# Minibinder design against a thioredoxin-like protein from Pyronemataceae

The target is a Pyronemataceae protein annotated as similar to thioredoxin Q8CPL5, possibly only one domain of it.

Target sequence: MLTPLRPSLRLALRATATATRGFSSTPTPAAVRIFDPITRRDDFHTTTRLATTANTPLIAFWTASFCPSCRSIKPKIMEYLENRDEGLPDIMFCEVELDAQGGNVAELGGRYMISTLPTLLSFQRGEPVQDSRWTDIRAMSKKERIAEWIEEQAKGKGATGNISFGGLFR

Starting binder: NRERERLRERLRQLRKMREKLRRELEESARILAELAREEARRGRKPSKELEEEVEAYAQKIAFLRTLIGGSQVVIAEIKRALQQ

Structure prediction before any mutation:
Amino acid sequence: MLTPLRPSLRLALRATATATRGFSSTPTPAAVRIFDPITRRDDFHTTTRLATTANTPLIAFWTASFCPSCRSIKPKIMEYLENRDEGLPDIMFCEVELDAQGGNVAELGGRYMISTLPTLLSFQRGEPVQDSRWTDIRAMSKKERIAEWIEEQAKGKGATGNISFGGLFR
Amino acid sequence: NRERERLRERLRQLRKMREKLRRELEESARILAELAREEARRGRKPSKELEEEVEAYAQKIAFLRTLIGGSQVVIAEIKRALQQ
């Protein structure tokens, strides 16, 4: 015969869940989507297409397994993202492991000019935001600077206005 | 502004990056060679720190070679685009 979980355990689980339903909640954290680490070039391309379709900035954190700064900085980034205020604009995040084997990820390093690790680089509509490139490890080790940088990307910086001043006169 | 000018500038930047990576690879190879000689001179089990340093440089060298290869693929792609 079935020996179910004791009723009190089930009630406790359900009551806890009910009582904290809105707790932390992630509410739809619609505010942040964190992808699994990218170990294949094609997965990065798929991820950028998803972000583009969602009209959402994608933050890429470029790393390699031997990089000590990457290991020390990653938890700080993840802590911020996981505790990010739910009312902030949507963003997406992925780590790109440049030394992953078998997935041609190293080509992405050349394509996006990643020559130091770690690098944070933001993408909008599938295109890198060159002004967002961040390689300053000392600054990147500070939680307030991480938060500031991420939220700058989330606002989707205004157009740069490489507006041709002579466009009317051409 | 022509797309070709942007491709040429990107090609210049990629070549500079590849050259920097090649220099870093050469330097890392020199350091690894010196560490390997020190390891051999000890004649007894090397310290754990020395073994870890040798492995770190070996991994860095493998990564630099991989990244240089990736940059060469992109350089070739841009060269083809410039030829139309």
């Amino acid at each position: 015969m079935l020996t179910p979980l004791r009723p009190s355990l089930r009630l406790a689980l359900r009551a806890t869940a009910t009582a904290t339903r809105g707790f932390s909640s992630t509410p739809t954290p619609a505010a942040v989507r964190i992808f699994d680490p990218i170990t294949r070039r094609d997965d990065f391309h798929t991820t950028t297409r998803l972000a583009t379709t969602a009209n959402t900035p994608l933050i890429a954190f470029w790393t390699a397994s031997f990089c000590p700064s990457c290991r020390s900085i990653k938890p700080k980034i993840m802590e911020y993202l996981e505790n990010r205020d739910e009312g902030l604009p949507d963003i997406m995040f992925c780590e790109v492991e440049l030394d992953a084997q078998g997935g041609n990820v190293a080509e992405l390093g050349g394509r996006y000019m990643i020559s130091t690790l770690p690098t944070l680089l933001s993408f909008q509509r599938g295109e890198p935001v060159q002004d967002s490139r961040w390689t300053d490890i000392r600054a990147m080790s500070k939680k307030e600077r991480i938060a500031e940088w991420i939220e700058e990307q989330a606002k989707g910086k205004g157009a740069t206005g490489n507006i041709s001043f002579g466009g009317l006169f051409r | 502004n022509r797309e070709r000018e942007r491709l040429r500038e990107r090609l210049r930047q990629l070549r500079k990056m590849r050259e920097k990576l090649r220099r870093e690879l050469e330097e890392s190879a020199r350091i690894l060679a010196e560490l390997a000689r020190e390891e051999a001179r000890r004649g007894r089990k090397p310290s754990k720190e020395l073994e870890e340093e040798v492995e770190a440089y070996a991994q860095k060298i493998a990564f630099l070679r991989t990244l240089i290869g990736g940059s060469q693929v992109v350089i070739a792609e841009i060269k083809r685009a410039l030829q139309q």

All structures and outcomes here are computed predictions, and no affinity was measured.

## M17->N / L67->S / S71->H

With M17->N / L67->S / S71->H, the modelled interface deteriorated, and the binder could not be placed reliably. Binder M17, in helix 1, had rested on target M113 and S115, while L67 and S71, in helix 2, had grazed the G109, G110 and I114 area. Losing two hydrophobic side chains may have been the cause, though the swaps were not tested separately.

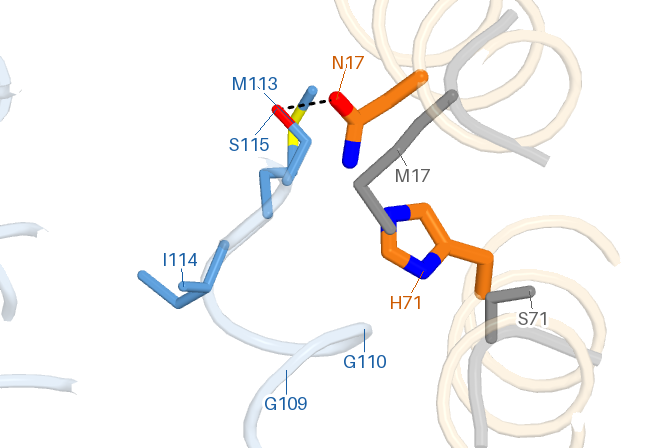
M17->N and S71->H near target G109, G110 and M113 to S115, with old side chains gray, new ones orange and target residues blue. In every panel, a dashed line is a polar contact in that particular model; the text follows the consensus of the predictions, so the two can differ.

## L14->E

L14->E brought a large predicted loss against the starting binder. The helix 1 leucine had lain against target G110 and M113, whereas the glutamate design had no dependable pose. A carboxylate is costly to bury and probably suited this nonpolar patch poorly.

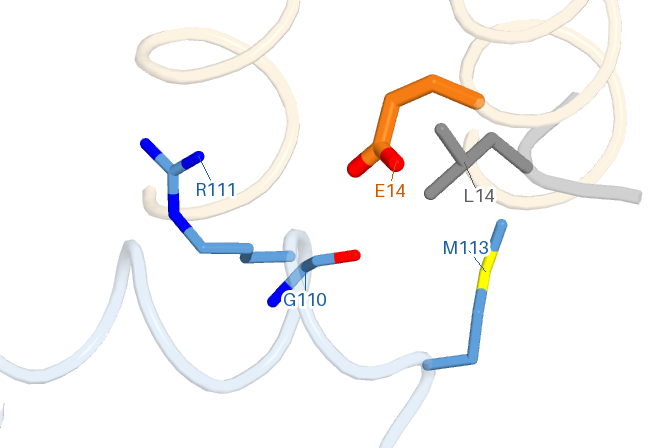
L14->E beside target G110, R111 and M113.

## M17->F

M17->F improved the modelled interface and became the best design so far. Phenylalanine kept the methionine's contacts with target M113 and S115 and added G110 and I114. Glycine leaves the backbone exposed, so a flat ring may cover this surface better than a flexible chain. Binder K20 also gained a hydrogen bond to target S115, although binder L14 and V74 came off G110, and V73 off E107.

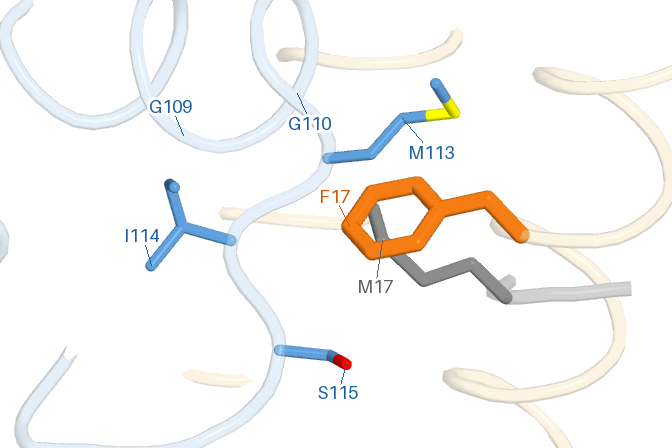
M17->F with target G109, G110 and M113 to S115.

## L67->Y / G70->I / V74->L

L67->Y / G70->I / V74->L produced a large predicted gain, and all three helix 2 swaps were carried forward. Binder L67 had rested only on target G109. Tyrosine covered A106, G109 and I114 and hydrogen-bonded to the backbone of the last two. I70 settled on target A106 and E107, which glycine had hardly reached, and L74 lay on G110, where valine had met R111.

Elsewhere, binder K20 gained a hydrogen bond to target T116, while binder F63 left L117 and binder E77 lost its salt bridge with R111. Fuller coverage of the target helix and the backbone bonds plausibly outweighed these losses, but no single swap can take the credit.

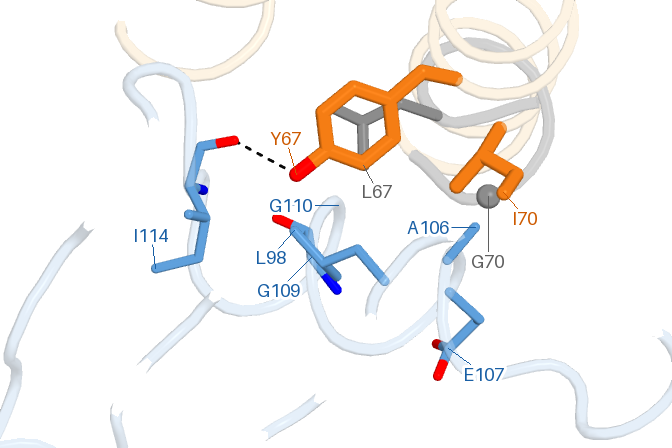
L67->Y and G70->I facing target A106, E107, G109, G110 and I114.

## F17->W / K20->I / E24->K / L74->F

The design with F17->W / K20->I / E24->K / L74->F was far inferior by the score. W17 reached target G109 but gave up I114 and S115. I20 could not make the lysine's hydrogen bonds to target S115 and T116, although K24 now bonded to T116. F74 stayed on target G110. Binder Y67 lost both backbone bonds, perhaps because the bulkier tryptophan crowded their shared site.

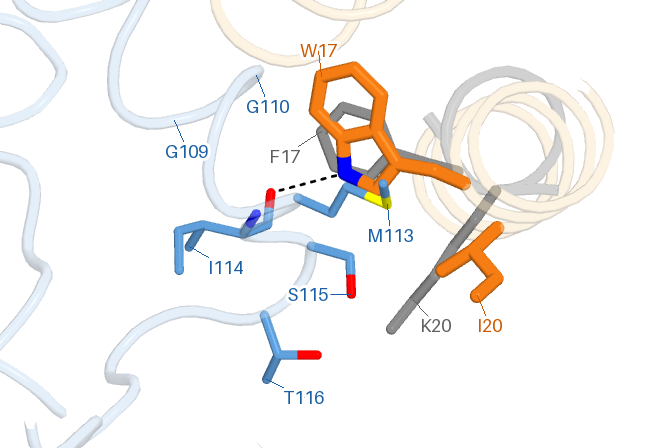
F17->W and K20->I around target G109, G110 and M113 to T116.

## F63->M

A large predicted loss followed F63->M. In helix 2, the phenylalanine had sat against target loop residues F66, L98 and D99, but methionine yielded no trustworthy pose. Hydrophobicity alone was apparently insufficient, and the ring's rigid shape probably mattered.

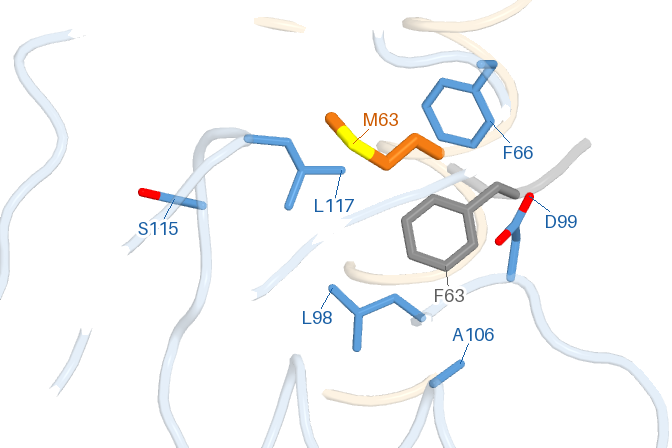
F63->M near target F66, L98 and D99.

## F17->Y / K20->N / A56->S

The modelled interface deteriorated sharply with F17->Y / K20->N / A56->S. Y17 hydrogen-bonded to the backbone of target G109 and I114, and binder Y67 lost those same bonds, suggesting competition between the tyrosines. The shorter N20 lost the lysine's hold on target S115 and T116. A new bond from S56 to the backbone of target F66 did not rescue the design.

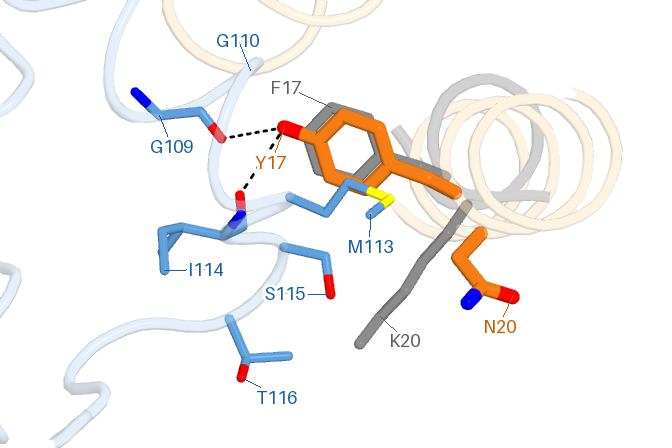
F17->Y and K20->N beside target G109, I114, S115 and T116.

## A56->M

A56->M left the modelled interface essentially unchanged and was not kept. The helix 2 alanine had only brushed target F66, while methionine lay against both F66 and P68. The extra contact brought no evident benefit, perhaps because it was peripheral.

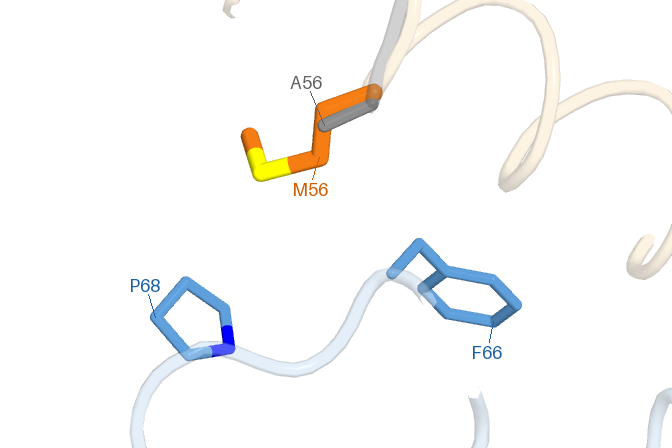
A56->M next to target F66 and P68.

## A56->L

A56->L was inferior by the score to the best design so far. Leucine made fuller contact with target F66 than alanine had, but missed P68. Its branched shape may fit less easily than methionine's flexible chain, though the contacts alone do not explain the loss.

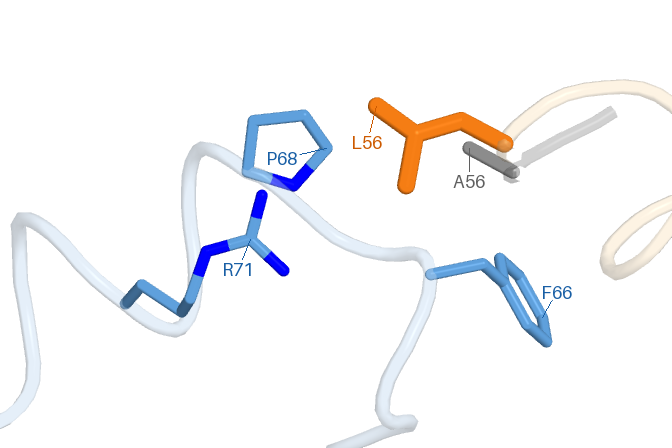
A56->L with target F66, P68 and R71.

## L14->V / K60->F / Y67->W

Combining L14->V / K60->F / Y67->W gave a large predicted loss and an uncertain pose. Binder L14 had touched target M113, and K60 had lain along target F66. Tryptophan lacks the hydroxyl through which Y67 presumably bonded to the target backbone, making it a likely but unproven contributor.

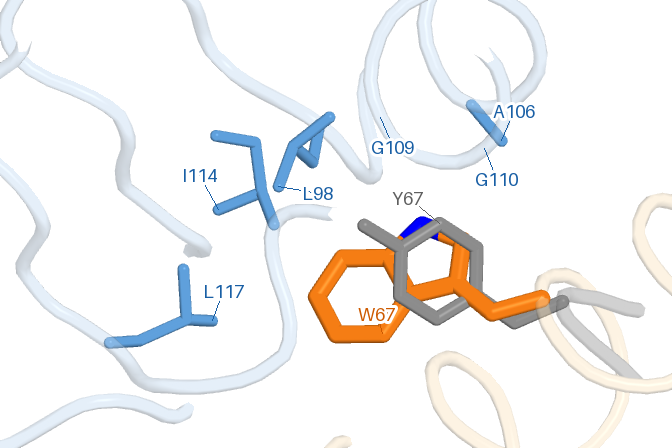
Y67->W, laid onto the earlier design's pose, near target A106, G109 and I114.

## Q13->N / K20->A / Y67->F

Q13->N / K20->A / Y67->F ranked far lower by the score, with no reliable placement of the binder. The swaps shortened Q13, which had rested on target M113, and removed the K20 amine and Y67 hydroxyl. Losing hydrogen-bonding groups from both binder helices may have left too little to hold the target's I114 to T116 loop.

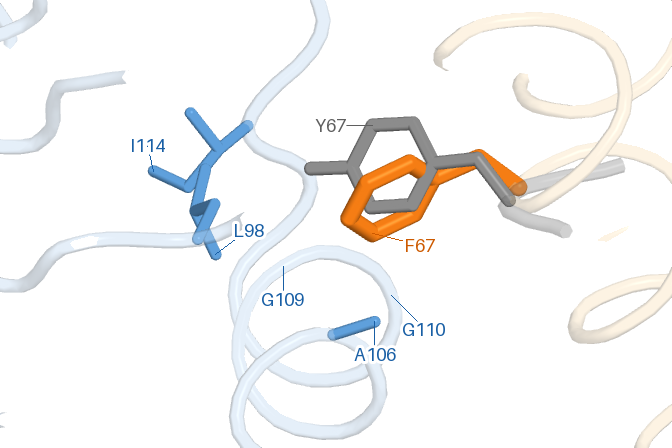
Y67->F with target L98, A106, G109, G110 and I114.

## F17->E / E24->R / A56->N

After F17->E / E24->R / A56->N, the modelled interface deteriorated severely and the pose was unresolved. Binder E24 and A56 had only skimmed target S115 and F66, respectively, whereas F17 had covered G110 and M113 to S115. Replacing that ring with a charge is the likeliest cause, although it was not isolated.

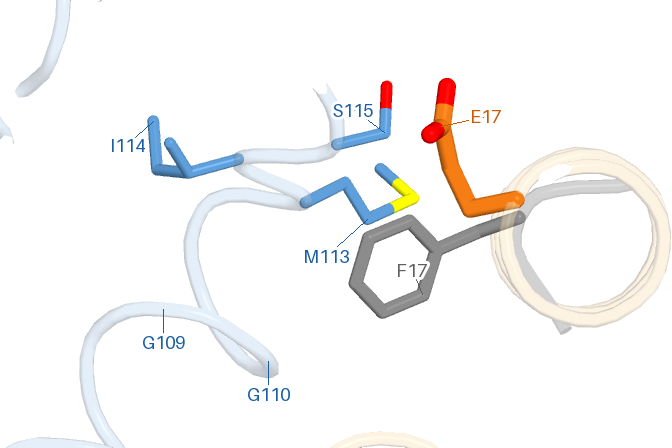
F17->E, laid onto the earlier design's pose, beside target G110 and M113 to S115.

## E24->D / E52->A / Q59->K / I78->V

E24->D / E52->A / Q59->K / I78->V gave a predicted gain and became the best design so far. D24 still only grazed target S115, K59 lay on target F66 as glutamine had, and positions 52 and 78 made no consistent target contact before or after. Binder K20 traded its hydrogen bonds with target S115 and T116 for one to the S115 backbone. These small differences do not explain the gain.

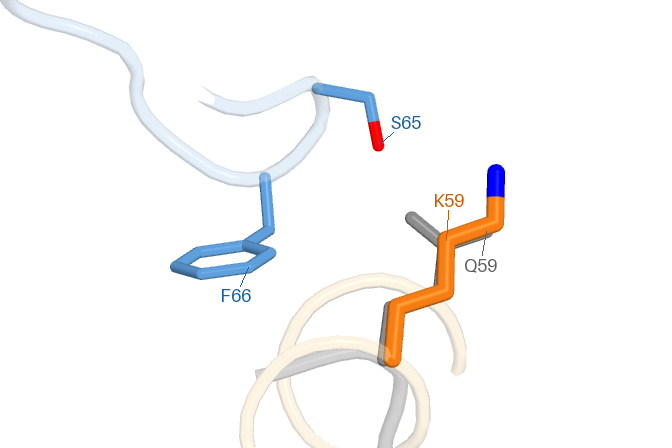
Q59->K beside target S65 and F66.

## A56->M / K60->R / Y67->R

By the score, A56->M / K60->R / Y67->R was far inferior. M56 and R60 both rested on target F66. R67 kept the backbone hydrogen bonds to target G109 and I114 but lost the tyrosine's packing against those residues and A106. This suggests that the bonds are insufficient without the ring, though the accompanying swaps leave some doubt.

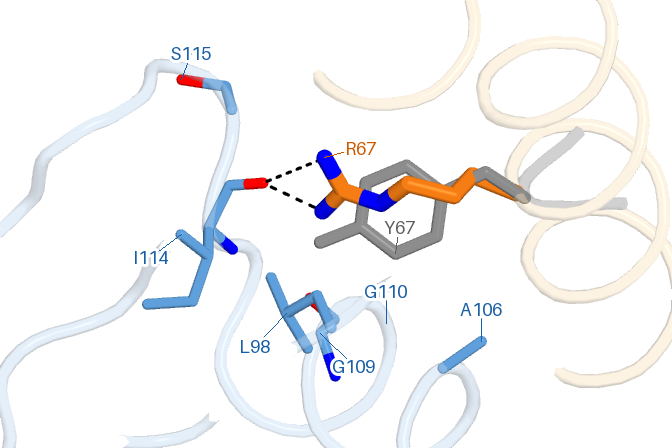
Y67->R facing target A106, G109 and I114.

## Q13->R / F17->A / K60->R / L74->V

The predicted loss from Q13->R / F17->A / K60->R / L74->V was large. R13 and R60 preserved the contacts with target M113 and F66, respectively. A17, however, reached only M113, and V74 barely met target G110, so both covered less than their predecessors. That thinner packing probably outweighed new hydrogen bonds from binder R10 to the target's R111 backbone and from binder K20 to target T116.

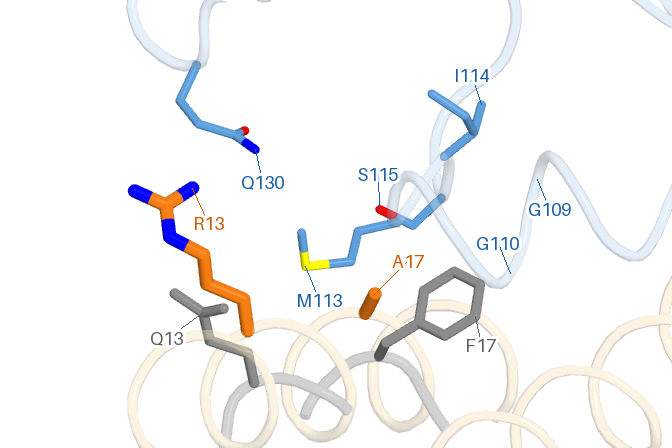
F17->A and Q13->R near target G110 and M113 to S115.

## Y67->F

Y67->F alone made the modelled interface deteriorate sharply. The ring stayed on target A106 and G109 and reached L98, but it left I114, and both backbone hydrogen bonds disappeared. Binder F63 also shifted from target D99 toward L117. Since only the hydroxyl was removed, this was the clearest evidence that it anchors the ring at this site.

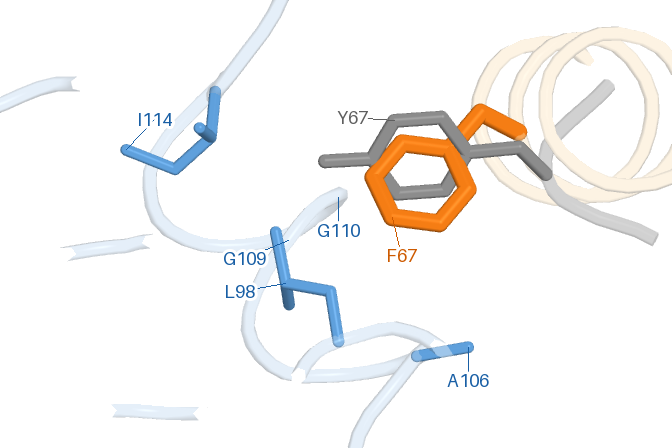
Y67->F among target L98, A106, G109 and I114.

## R10->Q / F17->L / F63->I

R10->Q / F17->L / F63->I led to a large predicted loss, with no credible pose. Binder R10 had scarcely touched target R111, but F17 had covered the patch around M113, and F63 the one around F66. Branched aliphatic side chains probably could not reproduce those flat contacts, consistent with the result for F63->M.

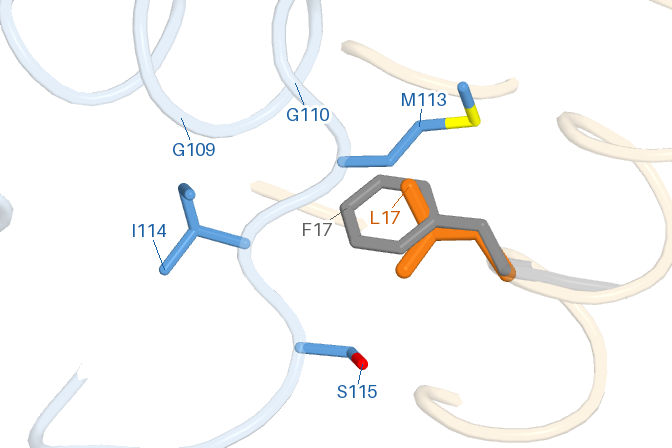
F17->L, laid onto the earlier design's pose, with target G110 and M113 to S115.

## F63->Y

With F63->Y, the design was far inferior by the score. Tyrosine kept target F66 and L98 but exchanged D99 for L117. Binder Y67 lost its packing on target I114 and its backbone bonds to G109 and I114, bonding to the A106 backbone instead. The added hydroxyl seems to have displaced this neighbouring anchor.

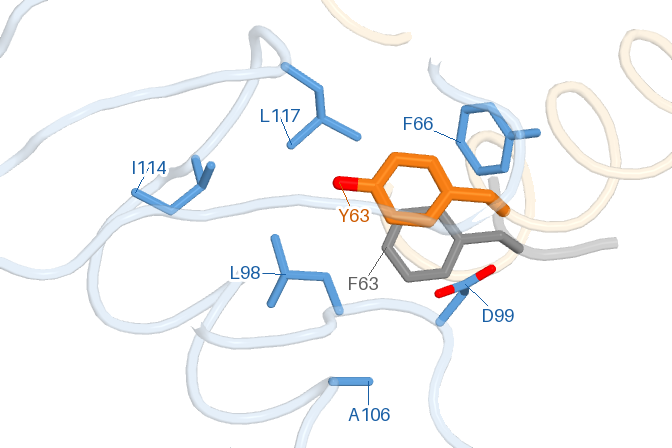
F63->Y near target F66, L98, D99 and L117.

## The best design overall

The best design carried M17->F / E24->D / E52->A / Q59->K / L67->Y / G70->I / V74->L / I78->V. It was far superior to the starting binder by the score, and its interface was predicted with confidence.

Final binder: NRERERLRERLRQLRKFREKLRRDLEESARILAELAREEARRGRKPSKELEAEVEAYAKKIAFLRTYIGISQVLIAEVKRALQQ

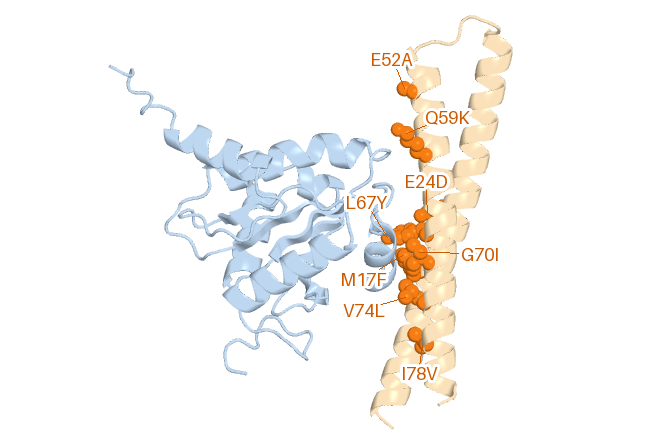
The whole final complex, with the target pale blue, the binder pale orange and side chains that differ from the start as orange spheres.

## What the target wants from a binder

The predictions favor three aromatic anchors on the binder. Position 17 suits phenylalanine, lying across target G110 and M113 to S115. Position 63 also suits phenylalanine, against target F66, L98 and D99, where neither methionine nor tyrosine could replace it. Position 67 suits tyrosine, which both covers target A106, G109 and I114 and bonds to the backbone of G109 and I114.

Around these, the favored binder has hydrophobic side chains at L14, on target M113, and at I70 and L74, along the target helix from A106 to G110. Binder Q13 adds contact with M113, K20 bonds to the target's S115 backbone, and K59 and K60 flank target F66. Except for L14, these positions changed only in combination, so their individual preferences are less certain.

The predictions argue against a negative charge at binder position 14, and probably against small or polar residues at 17. Tryptophan or tyrosine at 17, and tyrosine at 63, are best avoided, since designs carrying them disrupted the backbone bonds of Y67. Extra bulk at 56 offered no predicted benefit. Overall, preserving the fit of the three rings appeared to matter more than adding contacts at the edges.